Q: The target is a nucleoid-associated protein of the YbaB/EbfC family: MQDLDSGPRPPRLDHERLRTNLLTVQQELGRVRATADSDDGLVSATVGGRGELLDLVLDPRIYRSTDSTALAETILGTVRDAVELAADEAFELTRDVLSAKATRDRADLAFDPLLEQLDRGGRP

The starting binder is this nanobody, numbered sequentially along its chain: EVQLVESGGGQVETGGSLRLSCQASGSIESLQKMAWFRQRPGKEREFVATIYKTDDFKTYGSSVKGRFTISRDNAKSTVYLQMNSLKPEDTAVYYCYARKGSSESWGQGTQVTVSS

A model of the two together, with the target as the first chain:
Amino acid sequence: MQDLDSGPRPPRLDHERLRTNLLTVQQELGRVRATADSDDGLVSATVGGRGELLDLVLDPRIYRSTDSTALAETILGTVRDAVELAADEAFELTRDVLSAKATRDRADLAFDPLLEQLDRGGRP
Amino acid sequence: EVQLVESGGGQVETGGSLRLSCQASGSIESLQKMAWFRQRPGKEREFVATIYKTDDFKTYGSSVKGRFTISRDNAKSTVYLQMNSLKPEDTAVYYCYARKGSSESWGQGTQVTVSS
Repeated sequence: MQDLDSGPRPPRLDHERLRTNLLTVQQELGRVRATADSDDGLVSATVGGRGELLDLVLDPRIYRSTDSTALAETILGTVRDAVELAADEAFELTRDVLSAKATRDRADLAFDPLLEQLDRGGRP
Repeated sequence: EVQLVESGGGQVETGGSLRLSCQASGSIESLQKMAWFRQRPGKEREFVATIYKTDDFKTYGSSVKGRFTISRDNAKSTVYLQMNSLKPEDTAVYYCYARKGSSESWGQGTQVTVSS
């Protein structure tokens, strides 16, 4: 029976640290906001760290055109841009928190795609 | 960082056509989007066309929609701008642009001149 209290700390000793790290990441993800402008400058979209649309601003110059399909496409592209920026921020935030505090643990953020991406990104 | 090199610019008469190419230094499949912008004489740089990486979603500036077509060839790491029915107001330096997250890259520009 080698529950090694007599050796280096087993990984299970850090459950409180893991919980604290995950709560920190969750709280910081709730503060993520990313804003993108459309390529023509007429649309601005802001999304949160989970991709939720928080704000959409349309420049009055949009009324110079009657092509509502083109406007809808521009809005969709702008939201896509904002979502990508927010995802990039969330990714960097997760890495910074885990690197700065733990260097020893990895976080599970609901699914392992983020952890798998980090592992594969670190091994070209 | 992705390097972008444009080619295909030149002079053409009103009503003519040109095809611009933008060669990327690496795979374009990892880029969120690529786009073309232009700067007309005395004007600020303006949007021309965008193509997104995953589903060929495309957007166009209102002054070029219906005349210009953006496309890509992932195997050649190249994005194209087919310009038809050219007008003198299309005279500009055309710039290739790429984005991945917050990282942006611009080409050096290629001159397009449309004569009356």

A: All structures and binding outcomes here are computed predictions, not measurements.

Q: Are the binder substitutions T54R, F57T, T59W and G101R together deleterious to binding?

A: Yes, they are predicted to be deleterious. In the starting design, binder F57 rests against target E73, L76 and R80, and binder T59 against E73, while the other two positions only graze the target. The candidate has no reliable placement. Losing the F57 ring may remove useful packing, but no single substitution can be blamed. The starting design remains the incumbent.

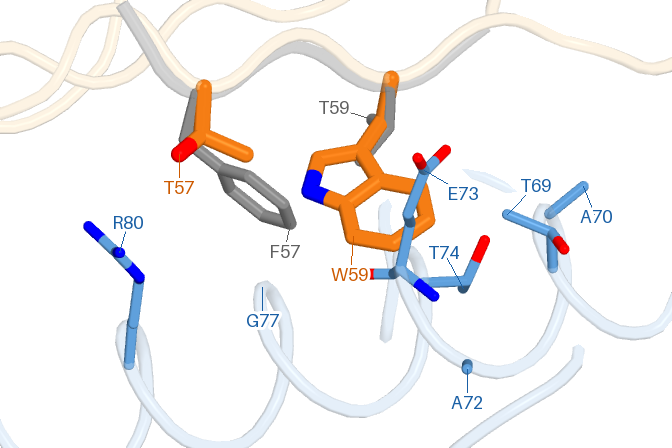
T59W and F57T are overlaid on the earlier pose near target E73 and R80, with old side chains gray, new ones orange and target residues blue. In every panel, a dashed line is a polar contact in that particular model; some don't hold up in repeat predictions, and the text doesn't count them.

Q: Do T50F, Y52K, D55P and G101I give the target a stronger partner than the incumbent?

A: No, a weaker one is predicted. In the incumbent's CDR2 loop, T50 hydrogen-bonds to target D39, Y52 to target D81 and the G77 backbone, and D55 forms a salt bridge with target R80. Replacing all three may explain why the candidate finds no settled position.

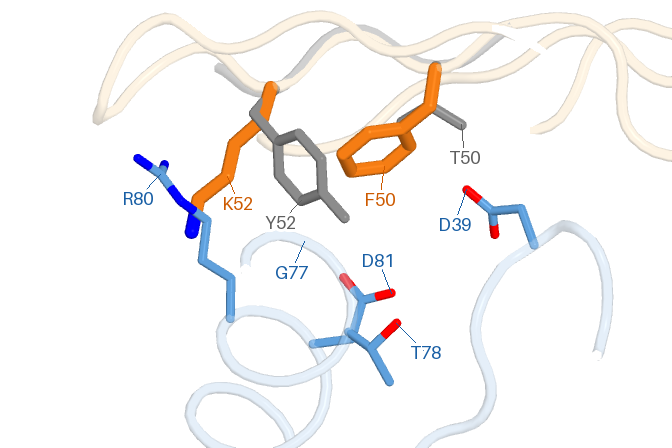
Y52K and T50F are overlaid on the earlier pose beside target D39, G77 and D81.

Q: For Y52W with S102A, which way does binding move?

A: Downward: predicted binding deteriorates. Binder Y52 lies against target G77, R80 and D81, whereas binder S102 only brushes target L85. Tryptophan is bulkier and lacks tyrosine's hydroxyl, so it may fit poorly, though the new contacts are uncertain.

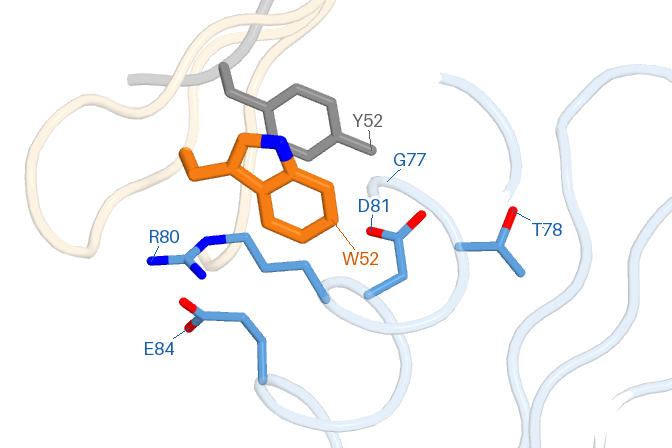
Y52W is shown with target G77, R80 and D81.

Q: Does the candidate with Q32K and D55R hold the target more tightly?

A: Seemingly not; its modelled grip loosens. Binder Q32, in CDR1, originally touches target E84, and binder D55 pairs with target R80. No clear pose emerges, but arginine at 55 could turn that attraction into repulsion.

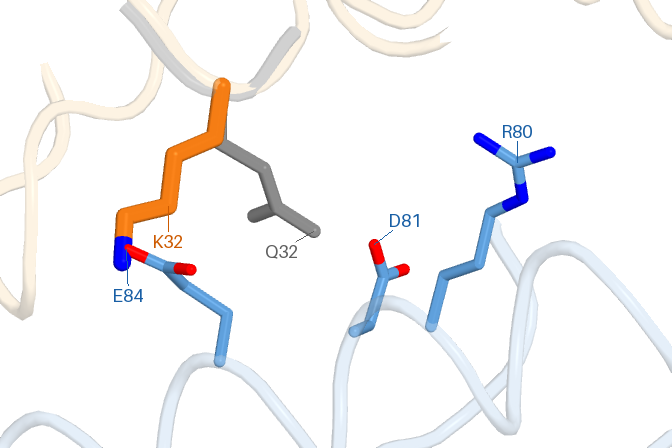
Q32K is superimposed on the earlier pose near target R80, D81 and E84.

Q: Do F57T and G101S disrupt association with the target?

A: Yes, association is predicted to suffer. Small, polar threonine probably cannot cover target E73, L76 and R80 as phenylalanine does. However, the binder's CDR3 loop also loses a flexible glycine, and the candidate's placement is unresolved.

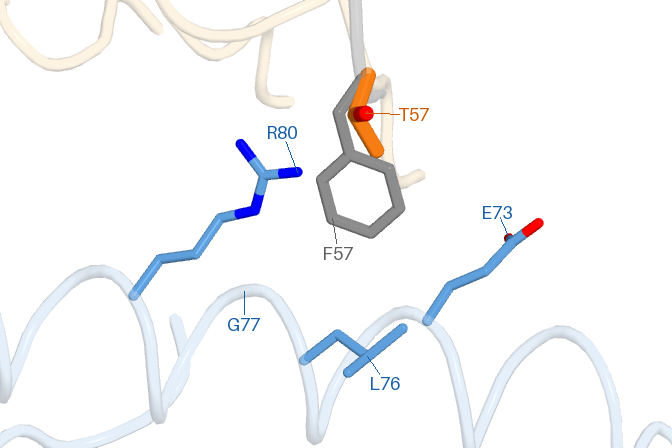
F57T is overlaid on the earlier pose beside target E73, L76 and R80.

Q: Do Y52F and T59Q make this a better binder?

A: No, a worse one, by prediction. Phenylalanine keeps the ring at binder position 52 but lacks the hydroxyl for bonding to target G77 and D81. That is a plausible cost, though glutamine beside target E73 may also matter. No dependable pose is available to tell.

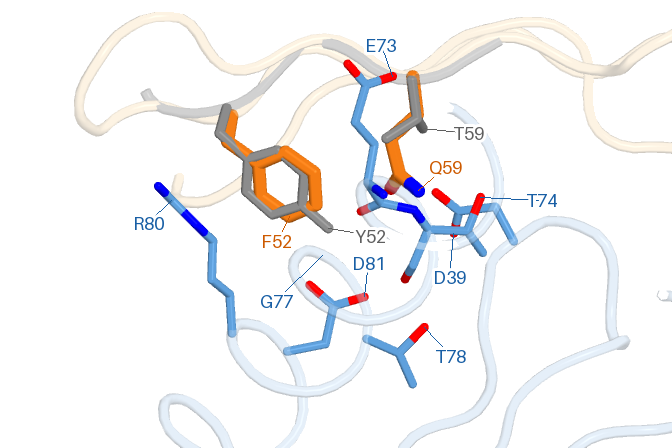
Y52F and T59Q are set on the earlier pose near target E73, G77 and D81.

Q: Are D55S and G101N deleterious to binding?

A: Yes, the prediction is unfavorable. Serine lacks the charge that pairs binder D55 with target R80, and asparagine adds bulk where binder G101 skims target L85 and D88. Either could account for the poorly defined complex.

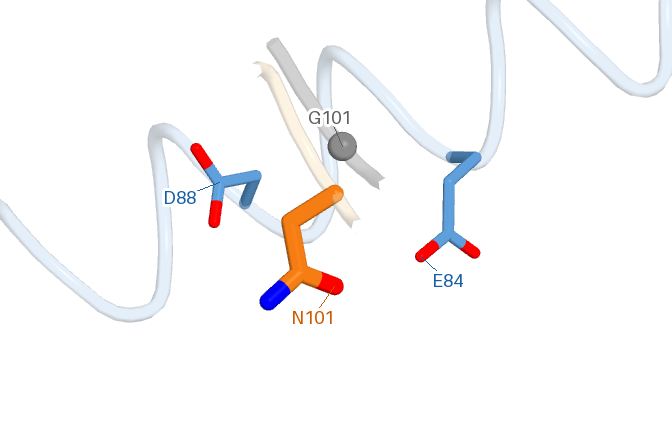
G101N is superimposed on the earlier pose beside target E84 and D88.

Q: Do G101K and S102A give the target a stronger partner?

A: No, a weaker one is expected. Both original CDR3 residues lightly touch target L85. Lysine might seem suited to the nearby acidic E84 and D88, yet no convincing pose forms. Perhaps the loop needs glycine's flexibility; the slight original contacts do not explain the result.

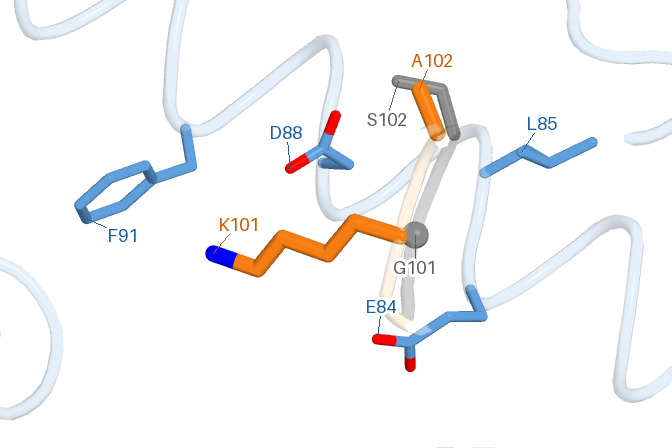
G101K and S102A are overlaid on the earlier pose near target E84, L85 and D88.

Q: With T50V, D55L, T59I and G101Q, in which direction does binding change?

A: Downward, in the prediction. Three polar CDR2 side chains become hydrophobic, giving up the groups that bond to target D39 and R80. That may suit this charged surface poorly, although the new arrangement is uncertain and the effects cannot be separated.

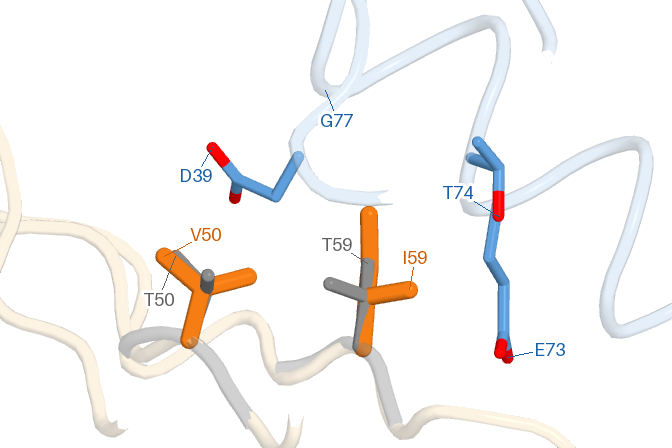
T59I and T50V are set on the earlier pose beside target D39 and E73.

Q: Does the candidate with D55F and G101E hold on more tightly?

A: Seemingly not; its predicted hold weakens. Phenylalanine cannot keep the salt bridge to target R80, and glutamate brings negative charge near target E84 and D88. With no trustworthy pose, both explanations remain inferences.

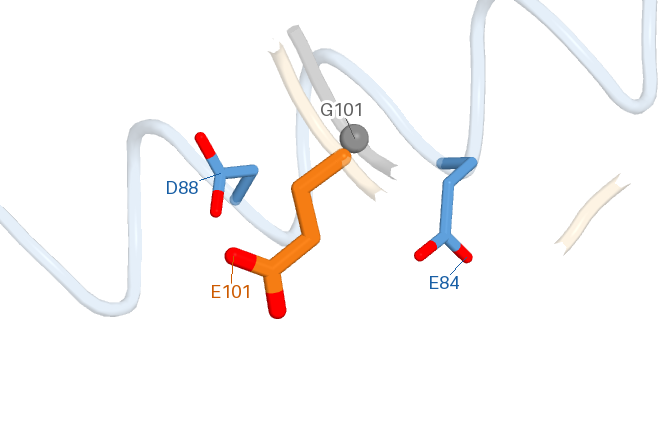
G101E is overlaid on the earlier pose near target E84 and D88.

Q: Do F57W, K58S, R99T and S102D disrupt association?

A: Yes, modelled association is disrupted. In the incumbent, K58 grazes target E73 and R99 has no consistent partner. The candidate cannot be placed reliably. Tryptophan may crowd the patch around target L76, while removing two positive charges and adding a negative one could disfavor this acidic surface.

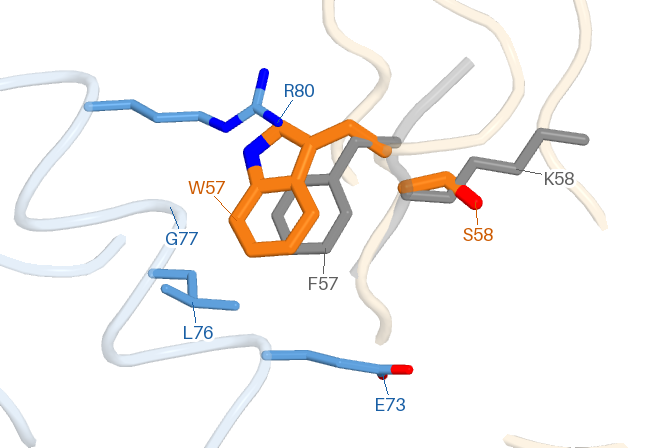
F57W and K58S are superimposed on the earlier pose beside target E73, L76 and R80.

Q: Do S30D and F57R make a better binder?

A: No, a worse one is predicted, so the starting design is still the incumbent. Binder S30 has no lasting target contact. Arginine at 57 would put a charge beside target L76 and R80, plausibly a poor exchange for a nonpolar ring, though its contacts are unresolved.

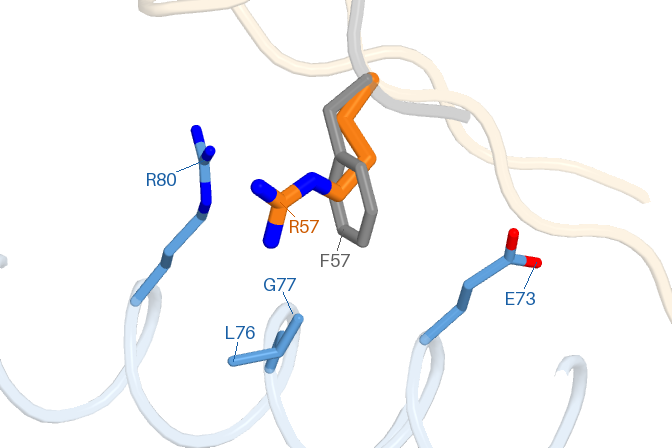
F57R is set on the earlier pose near target E73, L76 and R80.

Q: Are E29L and Q32F deleterious to binding?

A: No; they are predicted to be highly advantageous. Where binder Q32 touches only target E84, F32 spreads across R80, D81 and E84, probably against their side-chain carbons. Binder R99 gains packing with target L85 and a hydrogen bond to the D81 backbone, and the binder's G101 backbone bonds to target E84.

Position 29 makes no steady contact before or after, but removing its negative charge might help near an acidic target. The credit belongs to the pair, and this candidate becomes the incumbent.

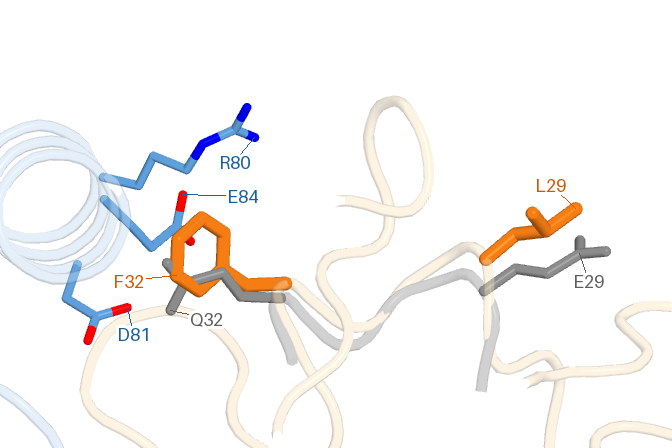
Q32F and E29L are shown with target R80, D81 and E84.

Q: Do S30I, T50A, F57L and S102H give the target a stronger partner than this new incumbent?

A: Yes, a stronger partner is predicted, and all four carry forward. Binder L57 keeps the packing against target E73, L76 and R80, suggesting that a ring is unnecessary there. The incumbent's S102 hydrogen-bonds to target D88; H102 lies against L85 and D88, with a backbone hydrogen bond to D88. Binder K53 also gains a salt bridge to target E84.

In exchange, binder A50 loses the hydrogen bond to target D39, and binder F32 loses its packing. Position 30 still has no regular partner. The gains apparently outweigh the losses, but no substitution is isolated.

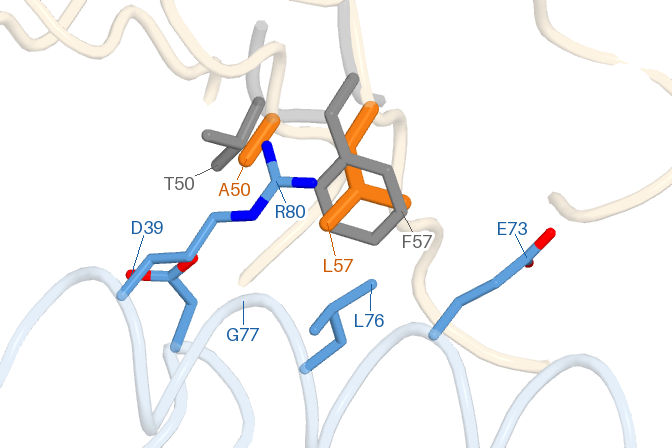
F57L and T50A are shown with target D39, E73, L76 and R80.

Q: For K33Y with Y52N, which way does binding move?

A: Sharply downward, by prediction. Binder K33 forms salt bridges with target D39 and D81, which tyrosine cannot reproduce. Asparagine at 52 lacks the ring and reach of tyrosine. The candidate has no settled pose, plausibly because two neighboring anchors vanish together.

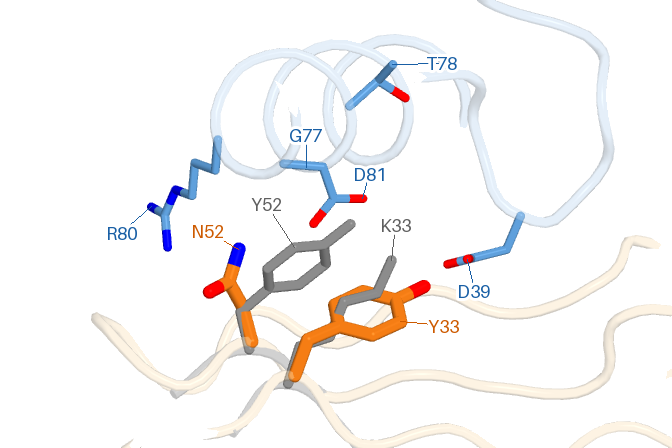
Y52N and K33Y are overlaid on the earlier pose near target D39, G77 and D81.

Q: Does the candidate with K33R, L57A, R99Y and G101Y hold the target more tightly?

A: Seemingly not; its computed grip is far looser. In the incumbent, K33 and R99 both form salt bridges with target D81, and the G101 backbone bonds to target E84. Arginine changes the geometry at 33, alanine offers less packing at 57, and the tyrosines remove a charge and enlarge CDR3. Any of these could contribute, and the new contacts are undefined.

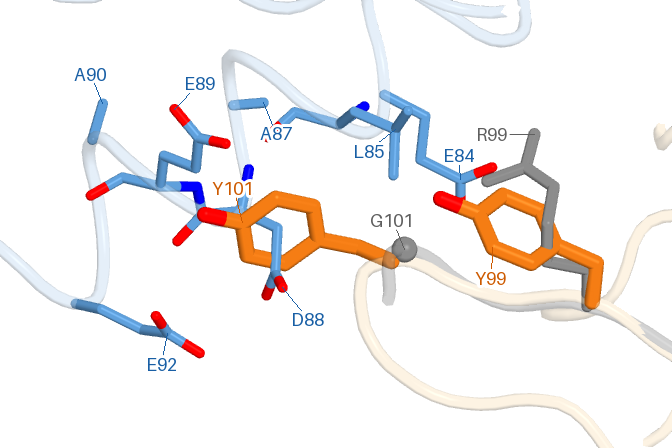
G101Y and R99Y are superimposed on the earlier pose beside target E84, L85 and D88.

Q: Which design is best overall?

A: The incumbent carrying E29L, S30I, Q32F, T50A, F57L and S102H is predicted to bind far better than the start, with moderate confidence in its interface. Its sequence is: EVQLVESGGGQVETGGSLRLSCQASGSILILFKMAWFRQRPGKEREFVAAIYKTDDLKTYGSSVKGRFTISRDNAKSTVYLQMNSLKPEDTAVYYCYARKGHSESWGQGTQVTVSS

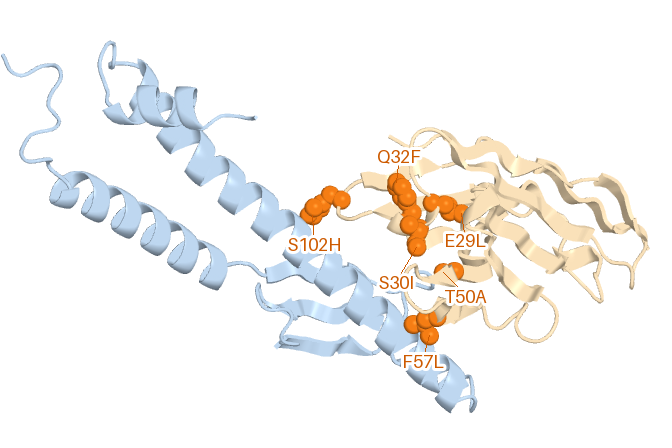
The final complex shows the target in pale blue and the binder in pale orange, with side chains changed from the start as orange spheres.

Q: What does this target want from a binder?

A: The predictions favor positive binder residues facing the target's acids: K33 at D39 and D81, K53 at E84, K65 at D67 and R99 at D81. Binder D55 supplies the opposite charge for target R80.

For packing, they favor binder Y52, with its ring and hydroxyl, and a substantial nonpolar residue such as leucine at 57. The binder's framework F37 and F47 cover target D39, and its T59 meets target E73. In CDR3, G101 and H102 suit the target helix spanning E84 to D88. Binder L29 and F32 are favored as a pair, although neither keeps a steady contact in the final design.

The predictions argue against replacing binder K33, Y52, D55 or G101, or putting a small or charged residue at 57. Each caution rests on combined substitutions, so individual effects remain inferred.